Engineer: The target is a UbiD family decarboxylase from Nitrososphaerota, possibly a single domain of it.

Target sequence: MSQIEAQYNEFTNAITQTVSNVDVNLLVKMMYLERKLPDAPPMVELVVDYNSGTNMQNKSEAIRAKYGFPMNVGEHGLTLVGQMGVPLVEEISKDRDIHFISGKATPASY

Starting minibinder: DDDSEEFAEDAISAIIEKFRDAGGSGSLSSVFDAALDLMYRSIHEKFGDDEAPDRFMEEFDEAIDDLADDDDFTVKKLFEILVEALEEFVEALS

A model of the two together, with the target as the first chain:
């Protein structure tokens, strides 16, 4: 393993130890975009996959009540679209019924 | 070359330690900002020049803006750009 690859792995592991169920590529891109425009959170399409047996109606209602994002609700997850920052994704990720969170981020003024 | 590689490795190791130390407290965004501040200060201490960190950050931001426009953004590509930029920057100023 090259030294650069070892450092890359250590970096990604350090992040996943804090937030273990979120795509690290999404998080780091969001952090970069937030740094560039601190008062304008990036536009994010967040894909939230829940564990089997999760009541998706209850989860979607809770998220809509708390955050108010447009969403599509599927059999095993939901997709949120809106301006959001890393702290909001971290907060969502703390729900133990969530298996994995992924998505895409673009600059807000786009 | 050997000195520029060592500087890049040390700076990146300091960033990684910052994320490790953040376990269970604060947001990742605030840890990320602190890690970049640490890198900024490391460049300042290396060169003793207030403008060197600003020039590095401007060049790095330009390279990352090109990557961020690409749908294929990955931490691996970001890390490769960071390492190369640090090594080239140190070599250019040595």
């Amino acid at each position: 393993m090259s030294q650069i690859e070892a450092q890359y792995n250590e970096f990604t592991n350090a992040i996943t130890q804090t937030v273990s169920n979120v795509d690290v590529n999404l998080l780091v891109k969001m952090m970069y975009l937030e740094r560039k425009l601190p008062d304008a959170p990036p536009m994010v399409e967040l894909v939230v996959d829940y564990n089997s047996g999760t009541n998706m109606q209850n989860k979607s209602e809770a998220i809509r009540a708390k955050y108010g994002f447009p969403m599509n609700v599927g059999e095993h997850g939901l997709t949120l679209v809106g301006q959001m920052g890393v702290p909001l994704v971290e907060e969502i990720s703390k729900d133990r019924d969530i298996h994995f969170i992924s998505g895409k981020a673009t600059p807000a003024s786009y | 070359d050997d000195d520029s590689e060592e500087f890049a490795e040390d700076a990146i190791s300091a960033i990684i330690e910052k994320f490790r130390d953040a376990g269970g407290s604060g947001s990742l965004s605030s840890v990320f900002d602190a890690a970049l501040d640490l890198m900024y200060r490391s460049i300042h201490e290396k060169f003793g020049d207030d403008e060197a960190p600003d020039r590095f950050m401007e060049e790095f931001d330009e390279a990352i803006d090109d990557l961020a426009d690409d749908d294929d953004f990955t931490v691996k590509k970001l890390f490769e750009i960071l390492v190369e930029a640090l090594e080239e920057f140190v070599e250019a100023l040595s």

Analyst: Every structure and binding outcome here comes from computation, and none from measurement.

Engineer: The first design puts tyrosine in place of both Ile12 and Leu28 of the binder. What happens?

Analyst: Ile12, in helix 1, touches the target's Gln7. Leu28, in helix 2, lies against the target's Thr18, Val19, Met31 and Glu90. Computed binding drops sharply, and the complex can't be modelled reliably. Either ring may be too bulky, so the starting design remains the reference.

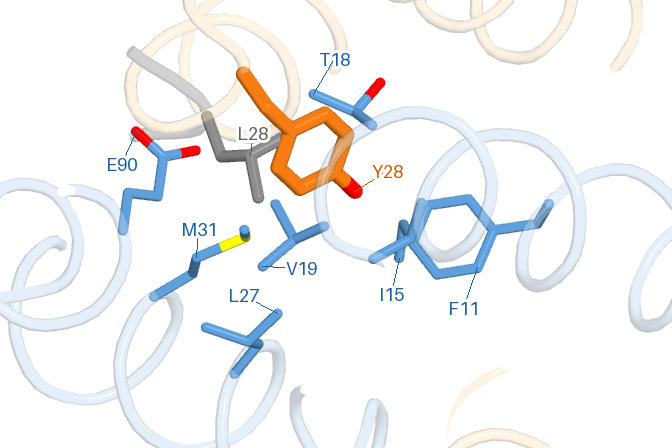
Tyrosine in place of Leu28 near target Thr18, Val19, Met31 and Glu90, with the old side chain gray, the new one orange and target residues blue. Throughout, dashed lines are the polar contacts of just the one model drawn; the text follows the consensus of the predictions, so the two can differ.

Engineer: What about tryptophan in place of Ile16, with leucine in place of Val75?

Analyst: Ile16 meets the target's Gln7, Glu10 and Phe11, while Val75, in helix 4, sits among its Phe11, Thr12, Val24, Asn25 and Val28. Computed binding goes far down, with no dependable placement of the binder. Tryptophan's much larger side chain may crowd the target, though the pair doesn't isolate it.

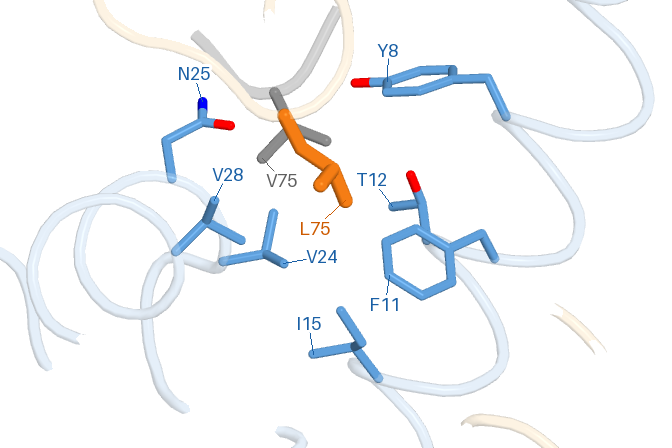
Leucine in place of Val75, with target Phe11, Thr12, Val24, Asn25 and Val28.

Engineer: And threonine in place of Ile16, alone?

Analyst: That alters the same contact with target Gln7, Glu10 and Phe11. Computed binding goes down. Threonine keeps the last two but loses Gln7, as do two contacts from other binder residues. In this setting, the smaller side chain seems to leave Gln7 poorly held.

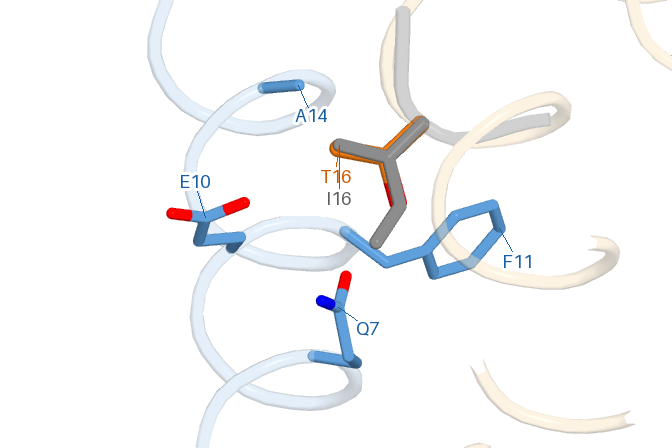
Threonine in place of Ile16, beside target Gln7, Glu10 and Phe11.

Engineer: How does phenylalanine in place of Leu78 fare?

Analyst: Leu78, in helix 4, only grazes the target's Val28. Computed binding goes up, and this design becomes the reference. The ring rests properly against Val28, probably filling nonpolar space that leucine leaves open.

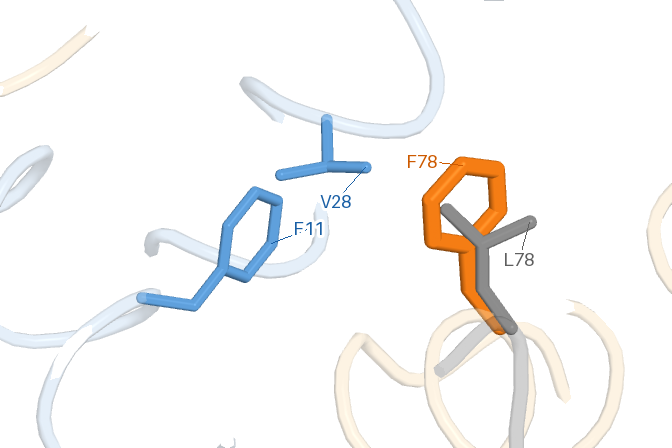
Phenylalanine in place of Leu78, with target Phe11 and Val28.

Engineer: With Phe78 carried forward, what does tyrosine in place of Phe19 do?

Analyst: Phe19, in helix 1, touches the target's Phe11, Ile15 and Met31. The mutation lowers computed binding. Tyrosine holds the first two but loses Met31, and its hydroxyl likely suits this oily patch poorly.

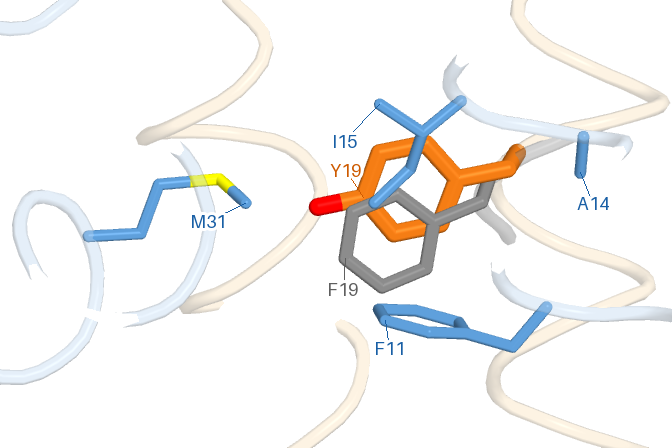
Tyrosine in place of Phe19, near target Phe11, Ile15 and Met31.

Engineer: Suppose we have alanine in place of Leu28 and histidine in place of Phe78?

Analyst: In the reference, Leu28 reaches the target's Ile15, Thr18, Val19, Leu27, Val86 and Glu90, and Phe78 covers its Val28. Down goes computed binding. Histidine still meets Val28, but alanine keeps only a backbone hydrogen bond to Glu90. The emptied pocket is a plausible cause, although histidine's polarity may contribute.

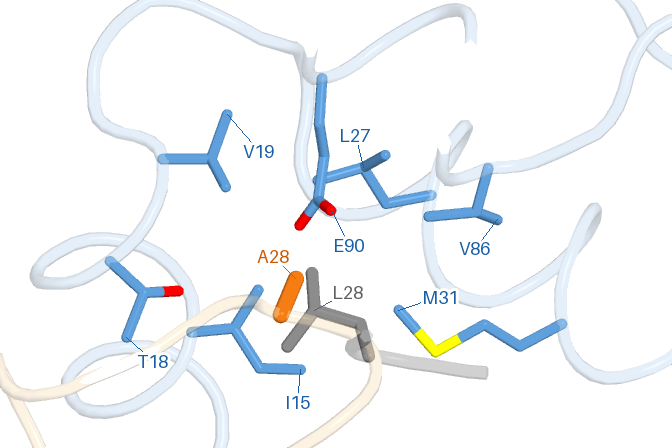
Alanine in place of Leu28, with target Ile15, Thr18, Val19, Leu27, Val86 and Glu90.

Engineer: Next is tyrosine in place of Phe32, with phenylalanine in place of Met57.

Analyst: Phe32, in helix 2, lies against the target's Met31, Tyr32 and Arg35, and Met57, in helix 3, just brushes that arginine. Computed binding is about level, so the reference stands. Tyrosine preserves the ring's contacts and Phe57 makes no lasting one, so the interface seems little altered.

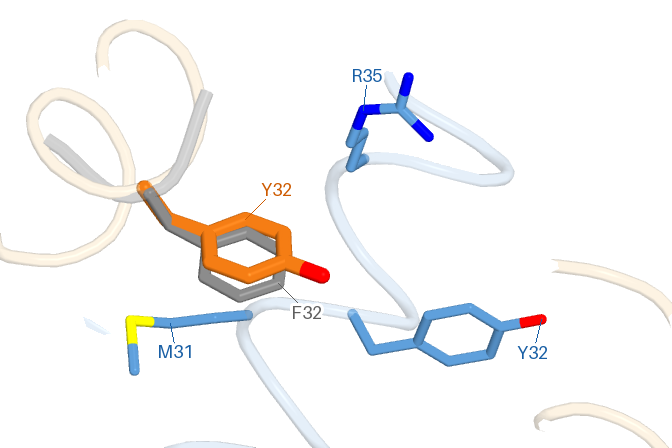
Tyrosine in place of Phe32, beside target Met31, Tyr32 and Arg35.

Engineer: What about valine in place of Ile64?

Analyst: Ile64, in helix 3, leans on the target's Tyr32. Computed binding hardly moves, and Ile64 stays. Valine reaches the same ring, suggesting that isoleucine's extra carbon adds little.

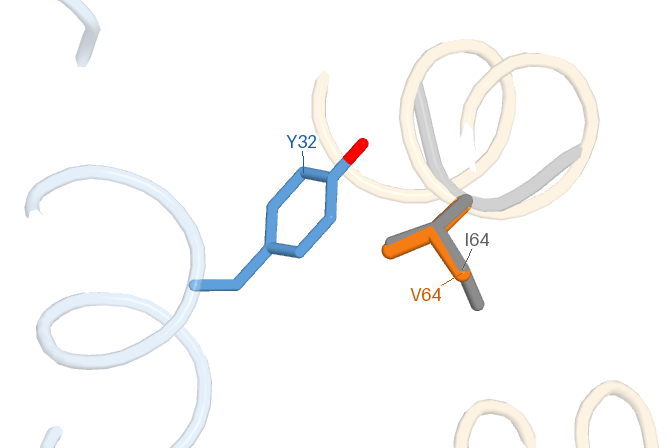
Valine in place of Ile64, next to target Tyr32.

Engineer: And histidine in place of Glu9, together with threonine in place of Phe73?

Analyst: Glu9 touches the target's Gln3 and has a backbone hydrogen bond with its Gln7. Phe73, in the loop before helix 4, covers target Val28 and Lys29. There is a steep fall in computed binding. Histidine adds contact with Gln7, but threonine loses Val28, and binder Asp33 and Asp37 lose their salt bridges to target Arg35. Removing the loop's ring may be costly, though either mutation could be responsible.

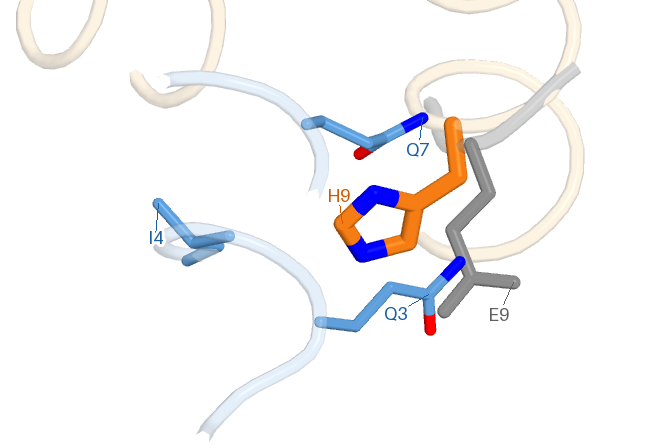
Histidine in place of Glu9, near target Gln3, Ile4 and Gln7.

Engineer: How about asparagine in place of Ser29 and methionine in place of Leu36?

Analyst: Both are in helix 2, where Ser29 hydrogen-bonds to the target's Glu34 and Leu36 rests against its Arg35. Computed binding rises, making this the new reference. Both replacements keep those partners, and binder Phe60 now meets target Tyr32 as several hydrogen bonds rearrange. The binder may settle into a better fit, but the contacts don't say which mutation helps.

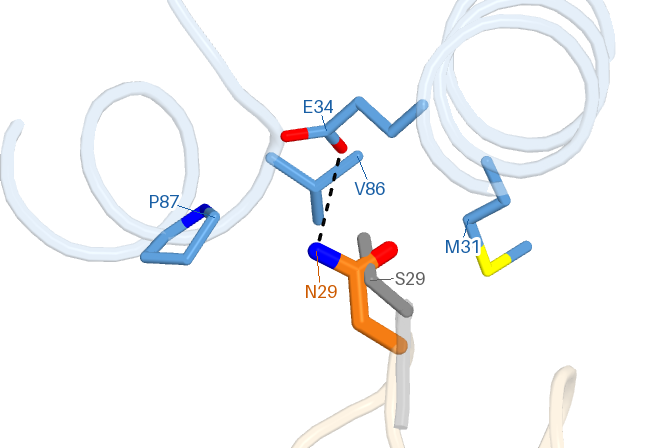
Asparagine in place of Ser29, with target Met31, Glu34, Val86 and Pro87.

Engineer: On that reference, what follows from serine in place of Leu28 and isoleucine in place of Phe60?

Analyst: Leu28 nestles among the target's Thr18, Val19, Leu27, Val86 and Glu90, and Phe60, in helix 3, touches its Tyr32. Computed binding plunges. Serine only hydrogen-bonds to Glu90, and isoleucine has no stable partner on the target. Polar bonds apparently can't make up for the nonpolar contact lost at the two sites.

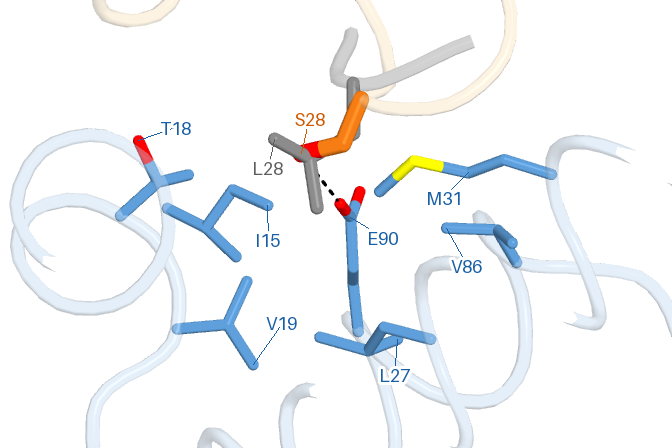
Serine in place of Leu28, among target Thr18, Val19, Leu27, Val86 and Glu90.

Engineer: What of serine in place of Glu9, with histidine in place of Asn29?

Analyst: Here Glu9 touches the target's Gln3, and Asn29 bonds to its Glu34. This pair brings computed binding down. Serine hydrogen-bonds to target Gln3 and Gln7, while histidine trades Glu34 for target Pro87. The missing Glu34 bond may matter, as may the charge lost at binder position 9.

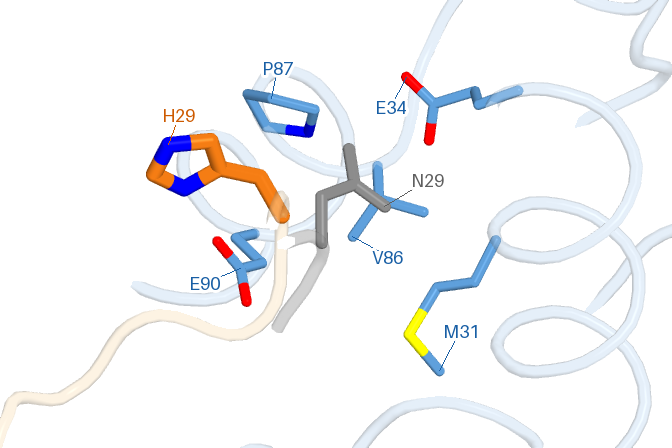
Histidine in place of Asn29, near target Glu34, Val86 and Pro87.

Engineer: And leucine in place of Lys76?

Analyst: Lys76, in helix 4, lies along the target's Tyr8. Computed binding declines. Leucine still touches Tyr8, so the contacts offer no clear explanation. Lysine may simply suit the spot, offering a carbon chain to the ring and a charged tip to water.

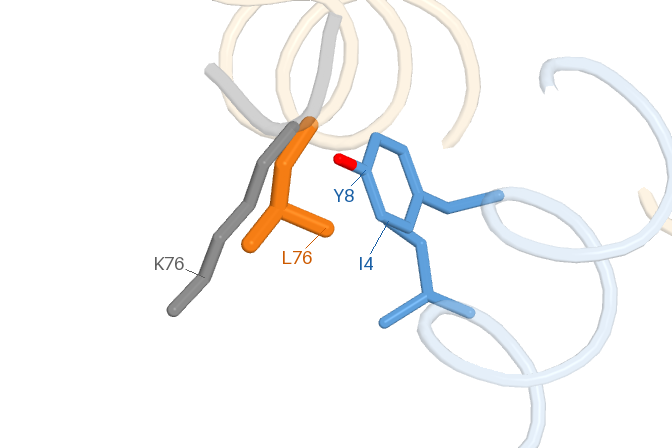
Leucine in place of Lys76, with target Ile4 and Tyr8.

Engineer: What does leucine in place of Val75 do by itself?

Analyst: Val75 contacts the target's Phe11, Val24, Asn25 and Val28. Computed binding is essentially unchanged, and valine stays. Leucine reaches further, to target Tyr8, Thr12 and Ile15, but binder Phe60 and Asp61 lose contacts with target Tyr32, perhaps cancelling the gain. That tolerance points toward Trp16 as the problem in the earlier pair.

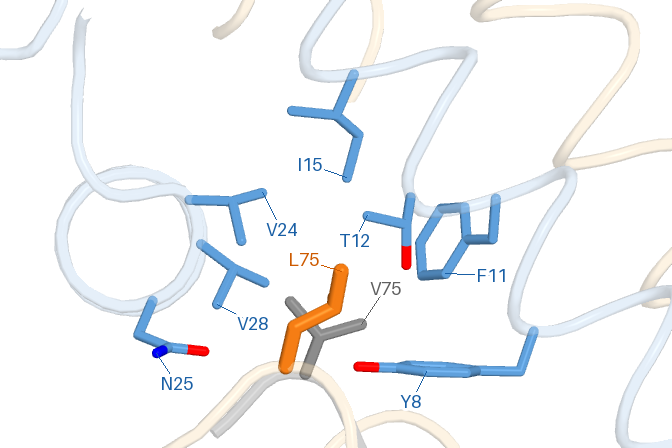
Leucine in place of Val75, with target Tyr8, Phe11, Thr12, Ile15, Val24 and Val28.

Engineer: Now take threonine in place of Ile16, with valine in place of Ala68.

Analyst: Ile16 touches the target's Gln7, Glu10 and Phe11, and Ala68, in helix 3, has a backbone hydrogen bond with its Lys29. Computed binding climbs, and both mutations join the reference. Valine keeps that bond and adds contact with target Tyr32 and Pro107. Threonine still meets Glu10 and Phe11, and this time hydrogen-bonds to Gln7. Since it lowers computed binding in the starting design, either valine outweighs it or its effect depends on the surrounding mutations.

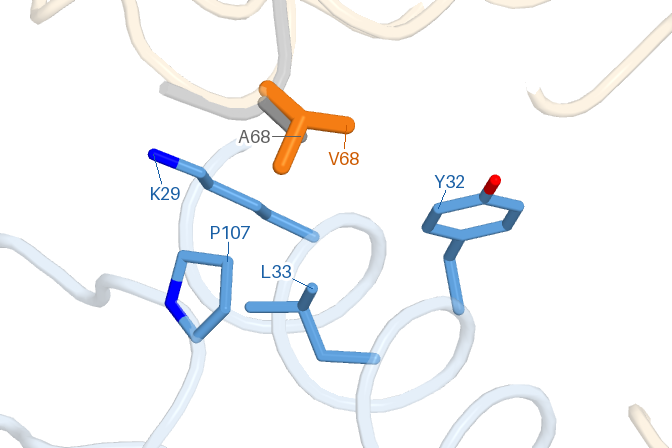
Valine in place of Ala68, near target Lys29, Tyr32 and Pro107.

Engineer: What about phenylalanine in place of Ala8 and methionine in place of Ile12?

Analyst: Ala8 has no persistent contact with the target, and Ile12 touches its Gln7. Computed binding goes down heavily. Phe8 finds no partner, methionine shifts to target Phe11, and binder Thr16 loses both that ring and its hydrogen bonds to Gln7. Together, the mutations probably disturb how helix 1 sits.

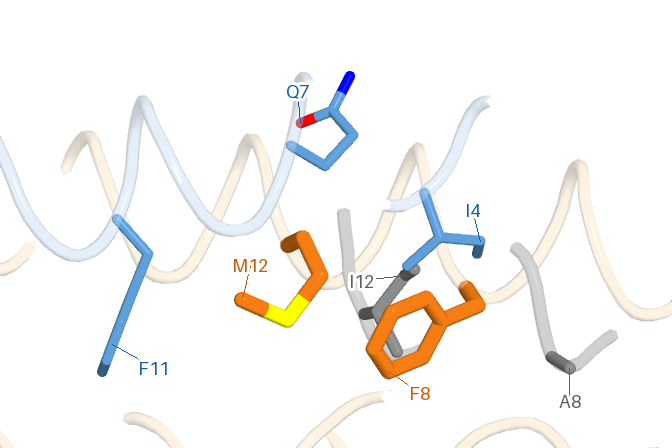
Methionine in place of Ile12 and phenylalanine in place of Ala8, with target Ile4, Gln7 and Phe11.

Engineer: Which design is best overall?

Analyst: The one carrying Thr16, Asn29, Met36, Val68 and Phe78. Its computed binding is far above the start's, and its interface is predicted with confidence.

Final sequence: DDDSEEFAEDAISAITEKFRDAGGSGSLNSVFDAAMDLMYRSIHEKFGDDEAPDRFMEEFDEAIDDLVDDDDFTVKKFFEILVEALEEFVEALS

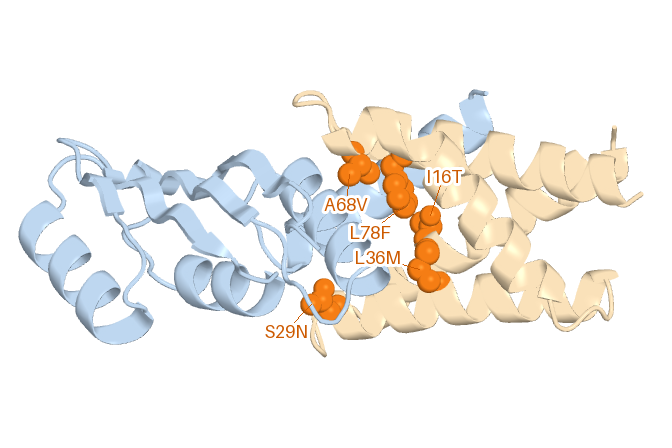
The final complex, with the target pale blue, the binder pale orange and side chains that differ from the start as orange spheres.

Engineer: So what does this target want from a binder?

Analyst: The predictions favor broad nonpolar contact with its helices. Binder Phe19 and Phe79 meet target Phe11, while Phe73, Phe78 and valine or leucine at 75 cover target Val28. Binder Phe32, Phe60, Val68 and isoleucine or valine at 64 gather around target Tyr32, and Leu28 fits beside target Leu27 and Val86.

Polar partners complete the modelled interface: binder Arg20 for target Glu10, Asn29 for Glu34, Asp33 and Asp37 for Arg35, and, depending on context, Thr16 for Gln7.

The predictions disfavor tyrosine at binder position 19 and leucine at 76. They also warn against replacing Leu28, Ile12 or Phe73, or putting tryptophan at 16, though that evidence comes only from paired mutations.